The binder covers a surface of the type VI secretion system protein VasD, from Rhodocyclales, where phenylalanines on a helical stretch lie beside strands and loops rich in polar and charged residues. It is a helical minibinder of 63 residues.

Target sequence: MMRVTQRSLLSAGFCLMLAACGGKALAPPPPPTIVQLAVSADAGVNPDAKGRATPVVVRYYLLGNAGPFEAADFFSLFDGDEKALGATMVSREEVTLRPGDSVSSRLAPMQEAKALGVFVAFRDPNKTQWRAVVPVPANKTTAYKVSVLRDRVTITPAP

Starting binder sequence: MFEELIKNKEIRKALRKILKEYLNEVWERKYNSSRYGDDDETLAELKSVIRMLYLIDQEDAAE

The two are predicted to dock like this:
């Protein structure tokens, strides 16, 4: 009698514990990481020898790790970014902007991204700041303004 | 080798002039190619000219 009663109580307790664990195991997934970009090229961007503004190629990357992007030289990114960035490249987009152009993009990576890297193929890499990088907060929608200026690129928070 | 050739100052000066003019032409062509679609040859040419001017500028700085 006593052994049967004890085993029945343990079985009931075990079932209740499984139900409680099952409920707690279904915590909601974290919010997605989303990056919204407003990209603009200054009217005086990328001037030639006569000071005339010229179009530029702009690439923006979502990166799992900013290290390889920050370590790469201009030509490794321009010529062979897949090799230079390897598995750290989560995504890549490329646009060509005329002086005074603007575009916008919404990036929703399927893999974890921790940084936004922007590369600009300026005509004179020796005399330009052709790269910028910022951290990307996880599980948030974050907006950035990418400004491609005469001879440099900046990434700033957008309202 | 291009790198040996540009060690000569007079050759470097002549090449800089020619390559700067050519860069303007290639840049214009690349922009028009983007409106018409792919042009991997123009892009490769653009990259080459930029690299050559970069090397010339480095050689000038070393003098």
């Amino acid at each position: 009698m006593m052994r049967v009663t004890q085993r029945s109580l343990l079985s009931a307790g075990f079932c209740l514990m499984l139900a409680a664990c099952g409920g707690k195991a279904l915590a909601p997934p974290p919010p997605p990481t989303i990056v919204q970009l407003a990209v603009s090229a200054d009217a005086g961007v990328n001037p030639d020898a006569k000071g005339r503004a010229t179009p530029v190629v702009v690439r923006y990357y979502l990166l799992g790790n900013a290290g390889p992007f920050e370590a790469a030289d201009f030509f490794s990114l321009f010529d062979g970014d897949e090799k230079a960035l390897g598995a750290t490249m989560v995504s890549r987009e490329e646009v060509t902007l005329r002086p005074g152009d603007s575009v916008s993009s919404r990036l929703a990576p399927m893999q974890e991204a921790k940084a936004l890297g922007v590369f600009v193929a300026f005509r004179d890499p020796n005399k330009t700041q052709w790269r910028a990088v910022v951290p990307v907060p996880a599980n948030k929608t974050t907006a950035y303004k990418v400004s491609v200026l005469r001879d440099r690129v900046t990434i700033t928070p957008a309202p | 080798m291009f790198e040996e050739l540009i060690k000569n100052k007079e050759i470097r000066k002549a090449l800089r002039k020619i390559l700067k003019e050519y860069l303007n032409e290639v840049w214009e062509r690349k922009y028009n190619s983007s409106r018409y679609g792919d042009d991997d040859e123009t892009l490769a040419e653009l990259k080459s000219v930029i690299r050559m001017l970069y090397l010339i500028d480095q050689e000038d700085a070393a003098e």

All structures and binding outcomes here are computed predictions, not laboratory measurements. Each variant mutates the binder and is compared with the reference, the best design so far, which is initially the starting sequence.

Problem: What does N24Y, in the binder's second helix, do to the complex?

Solution: The mutation is predicted to destabilize it. Asn24 lies against target Asp48 and hydrogen-bonds to target Arg123, whereas the tyrosine variant has no reliable placement. A bulky ring may fit this polar site less well than a small amide.

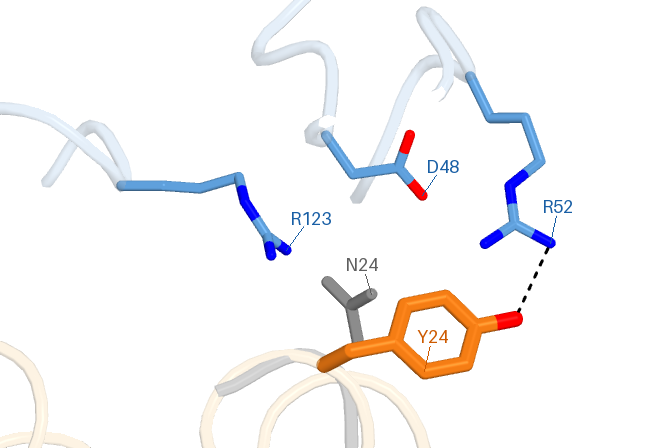
N24Y near target Asp48, Arg52 and Arg123, with the old side chain in gray, the new one in orange and target residues in blue. These views use one predicted model apiece and draw its polar contacts as dashes; only those that persist from model to model count as bonds in the text.

Problem: How does Y31R fare together with L46F?

Solution: The pair is computed to be unfavorable. In the reference, Tyr31 rests on target Pro55 and Leu46 only grazes target Phe78. The variant's position is uncertain. Losing the ring against proline could matter, but so could the added bulk at 46.

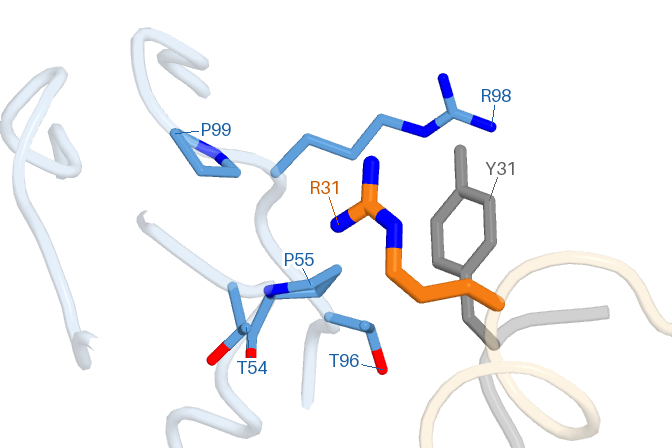
Y31R overlaid on the reference pose, near target Pro55, Thr96 and Arg98.

Problem: What follows from Y31Q alone?

Solution: The modelled interaction gets weaker, and no clear binding geometry emerges. Aromatic rings stack well on proline, so glutamine probably cannot replace the flat face that Tyr31 offers target Pro55.

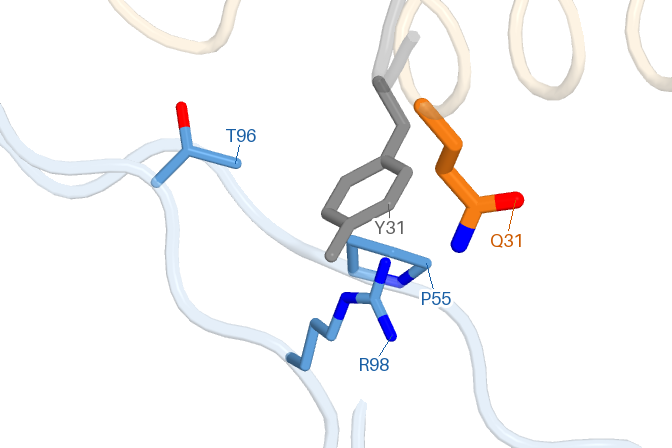
Y31Q overlaid on the reference pose, near target Pro55, Thr96 and Arg98.

Problem: What is the effect of I50P, in the third helix?

Solution: This variant is predicted to bind more weakly and cannot be placed with confidence. Ile50 sits against target Phe75 and Pro125. Proline offers less nonpolar surface and lacks the backbone NH that helices use, so both packing and helix shape may suffer.

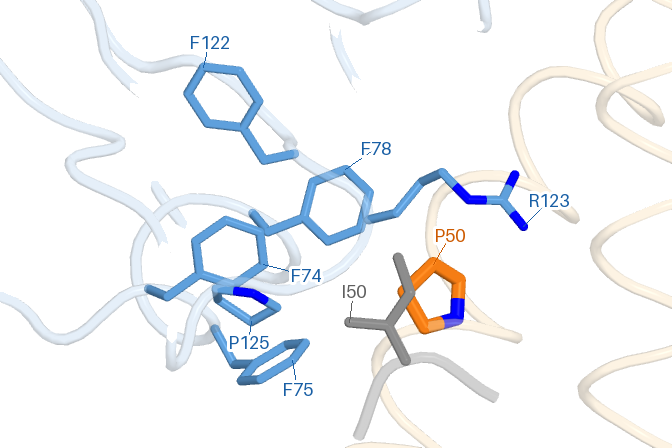
I50P among target Phe74, Phe75, Phe78 and Pro125.

Problem: Do K47M and D57T help or hinder?

Solution: By the model, the variant is less likely to bind. Lys47 lies along target Phe78 and Asp79, hydrogen-bonding to the former's backbone and forming a salt bridge with the latter. Binder Asp57 is near the like-charged target Asp124. Both mutations remove a charge, but the new contacts are unresolved and neither can be singled out.

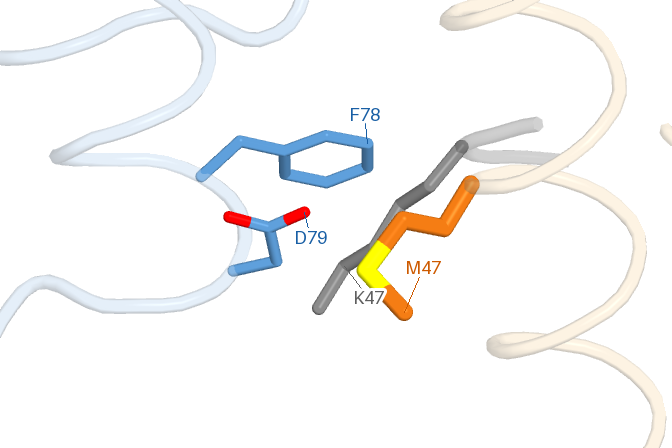
K47M beside target Phe78 and Asp79.

Problem: What happens when K47L accompanies R51I?

Solution: The combination is predicted to destabilize the complex, leaving no dependable pose. Lys47 and Arg51 each pair with target Asp79, and Arg51 also leans on target Phe75. Making both nonpolar may leave that aspartate without a countercharge.

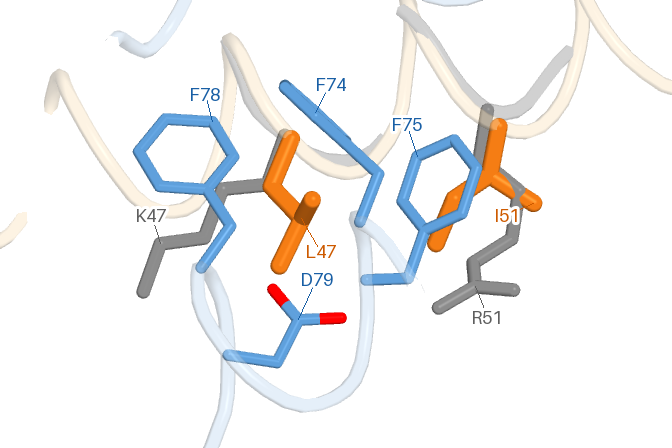
K47L and R51I overlaid on the reference pose, near target Phe75, Phe78 and Asp79.

Problem: How do L23V and K47R compare with the reference?

Solution: Weaker binding is predicted. Valine shortens the side chain that meets target Arg123, while arginine keeps the charge facing target Asp79 but changes its shape. With no trustworthy pose, the contacts cannot show which mutation matters.

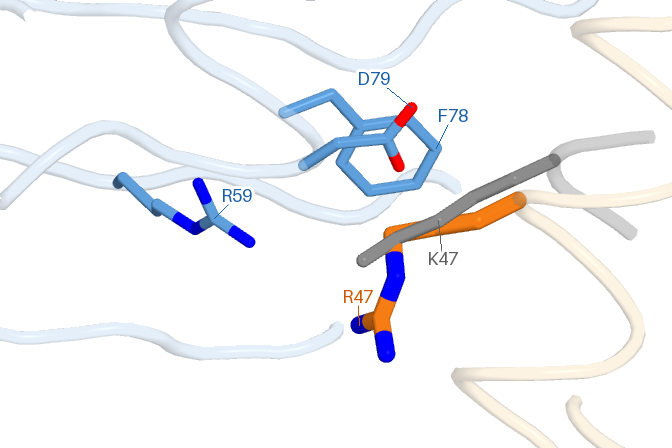
K47R near target Arg59, Phe78 and Asp79.

Problem: What comes of combining L23A with W27R?

Solution: These mutations are computed to be unfavorable. Leu23 and Trp27 both touch target Arg123, and Trp27 also covers target Pro55 and hydrogen-bonds to its backbone. The new arrangement is undetermined, though lost packing or a positive charge near Arg123 could contribute.

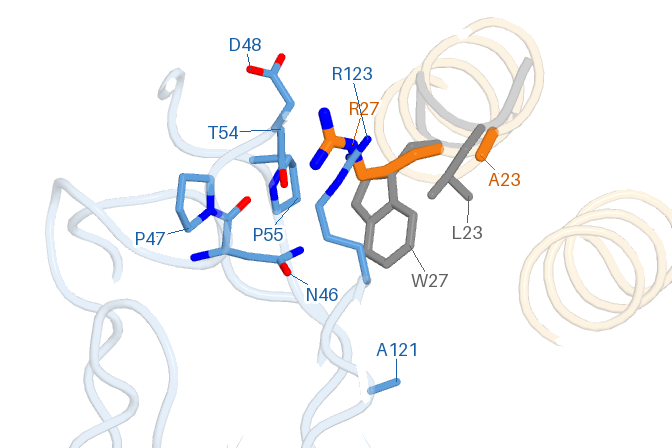
W27R and L23A overlaid on the reference pose, near target Pro55, Ala121 and Arg123.

Problem: Which way do L43P and Y54R move the prediction?

Solution: The modelled interaction weakens, and the binder finds no convincing position. In the reference, Leu43 meets target Phe78, and Tyr54 lies across target Phe75, Pro125 and Asn126. Proline may distort the third helix, and arginine may be a poor substitute for the ring.

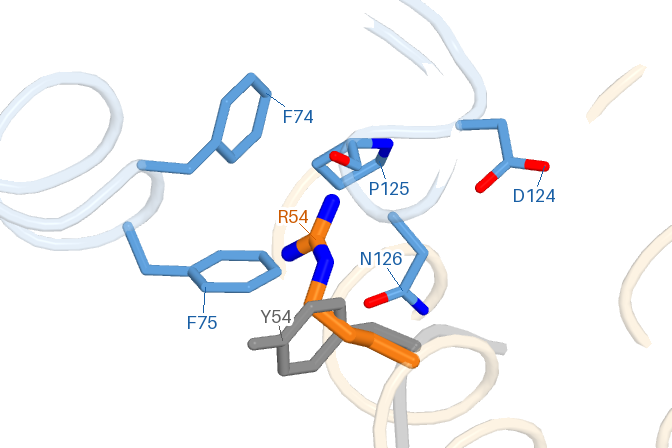
Y54R overlaid on the reference pose, near target Phe75, Pro125 and Asn126.

Problem: What does D57A do by itself?

Solution: It makes binding less likely, by the model. Alanine removes the negative charge near target Asp124, which might be expected to ease repulsion, yet the variant has no well-defined pose. The contacts do not explain this result.

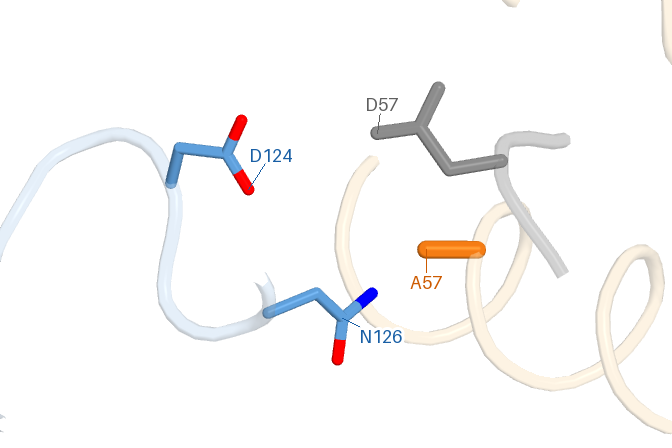
D57A beside target Asp124 and Asn126.

Problem: How does the complex respond to Y31E with S34Y?

Solution: The pair is predicted to destabilize it. Ser34 has no lasting target contact in the reference, and the variant's contacts are uncertain. Glutamate, like arginine and glutamine, removes the ring facing target Pro55, a plausible shared cause, although Tyr34 may also contribute.

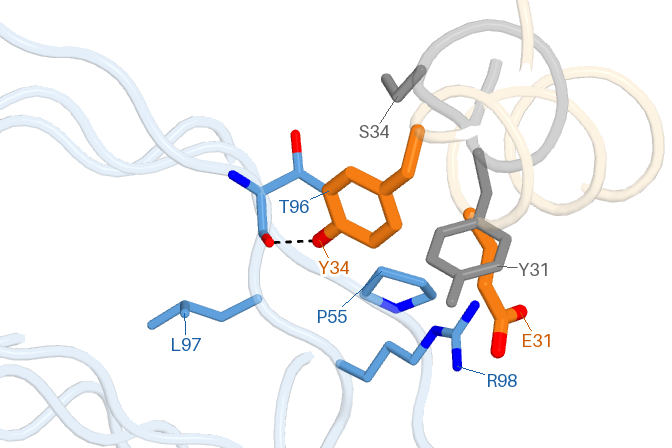
Y31E and S34Y near target Pro55, Thr96, Leu97 and Arg98.

Problem: What is the outcome of S34A plus D57T?

Solution: The variant is predicted to bind more weakly, again without a reliable placement. Ser34 has no steady contact to lose, and threonine removes the charge near target Asp124. The outcome echoes D57A and is equally unexplained.

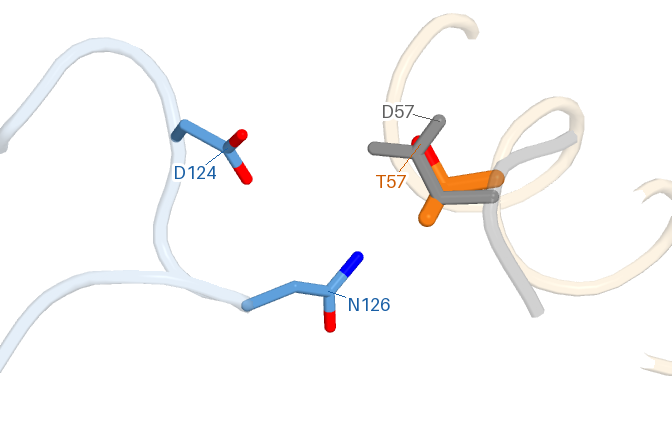
D57T beside target Asp124 and Asn126.

Problem: How do N32D and K47I fare together?

Solution: The variant is predicted to bind far more tightly and becomes the reference, carrying both mutations forward. Asn32 has no steady partner, but Asp32 forms a salt bridge with target Arg98. Ile47 gives up the lysine's salt bridge and hydrogen bond while staying against target Phe78 and Asp79, and binder Arg51 still pairs with that aspartate.

Elsewhere, binder Asn24 gains a hydrogen bond to target Asp48. Binder Trp27 gains target Val56 and Val57, losing its contact with Arg123 and its hydrogen bond to Pro55. The backbone hydrogen bond from binder Tyr54 to target Asn126 also goes. The new charge pair, a nonpolar side chain beside Phe78, or both may account for the gain.

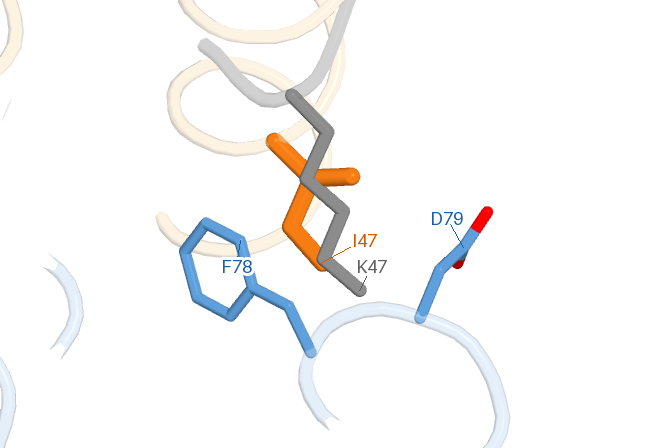
K47I beside target Phe78 and Asp79.

Problem: What do S34A and I47W do to this reference?

Solution: They are computed to be strongly unfavorable. Ala34 loses the serine's glancing contact with target Thr96. Where Ile47 meets target Phe78 and Asp79, Trp47 touches Phe74, Phe75, Phe78 and Ala121, with the binder in a different pose. The large ring may not fit the earlier arrangement, though its effect is not isolated.

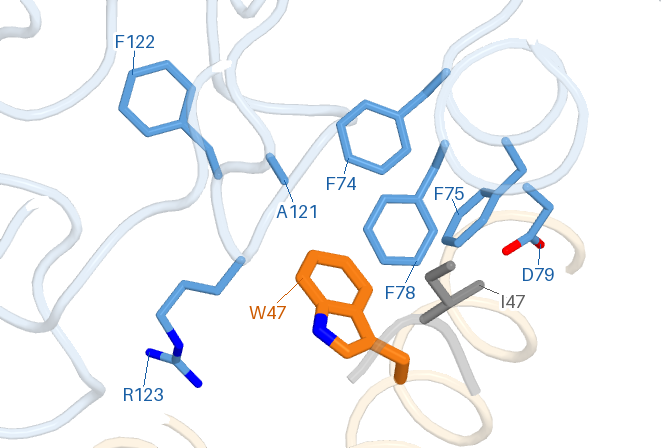
I47W among target Phe74, Phe75, Phe78, Asp79 and Ala121.

Problem: What results from K30R together with R51E?

Solution: The modelled interaction gets much weaker. In the reference, Lys30 rests on target Val57, forms a salt bridge with Glu94 and hydrogen-bonds to Thr96, while binder Arg51 pairs with target Asp79. The variant docks differently, putting Arg30 near the like-charged target Arg123 and pairing Glu51 with target Arg98. Reversing the charge beside Asp79 plausibly disfavors the earlier pose, but K30R may share responsibility.

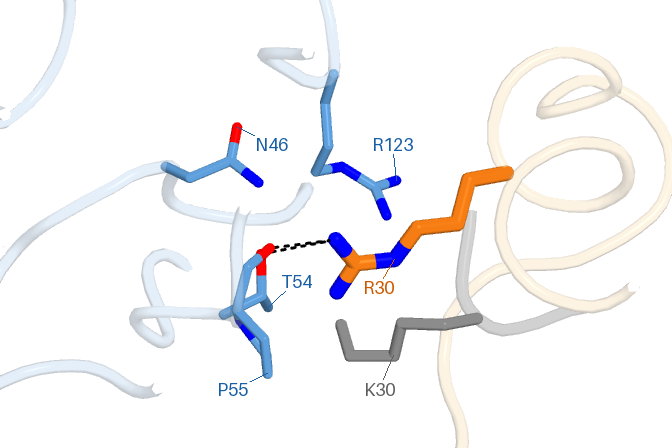
K30R with the reference binder overlaid on the new pose, near target Asn46, Thr54, Pro55 and Arg123.

Problem: What is the effect of W27L alone?

Solution: It is predicted to stabilize the complex and is kept in the reference. Trp27 spans target Pro55, Val56, Val57 and Ala121, whereas Leu27 retains only Pro55. However, binder Lys20 gains a backbone hydrogen bond to target Arg123, binder Glu28 reaches Pro55, and binder Ile50 reaches target Phe74. The smaller nonpolar side chain may let both helices settle more snugly.

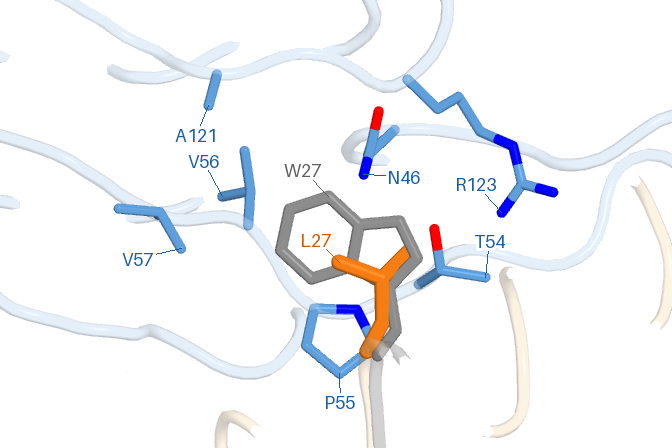
W27L near target Pro55, Val56, Val57, Ala121 and Arg123.

The best design overall carries W27L, N32D and K47I. It has a confidently modelled interface and is predicted to bind far more tightly than the start.

Final binder sequence: MFEELIKNKEIRKALRKILKEYLNEVLERKYDSSRYGDDDETLAELISVIRMLYLIDQEDAAE

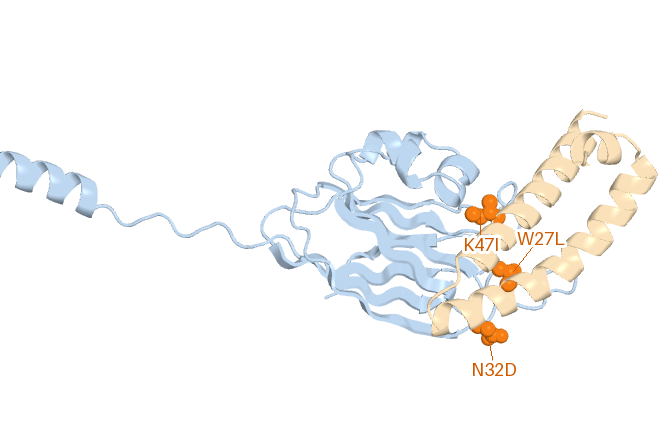
The final complex, with the target in pale blue, the binder in pale orange and the side chains changed from the start as orange spheres.

The predictions favor a binder whose third helix covers target Phe74, Phe75 and Phe78 with aliphatic side chains at 43, 46, 47 and 50 and an aromatic one at 54, while Arg51 balances target Asp79. On the second helix, they favor leucine over tryptophan at 27 and a tyrosine at 31, both against target Pro55, with Leu23 against target Arg123. Polar partners complete the interface: a small amide at 24 for target Asp48 and Arg123, lysine at 30 for target Glu94 and Thr96, and acids at 21 for target Arg52 and at 28 and 32 for target Arg98. Several of these preferences rest only on paired mutations or on modelled contacts.

The predictions argue against proline in the third helix, tyrosine at 24 and loss of the ring at 31, and less directly against tryptophan at 47 or loss of the positive charge at 51. In the starting design they also favor keeping Asp57, despite the like charge nearby.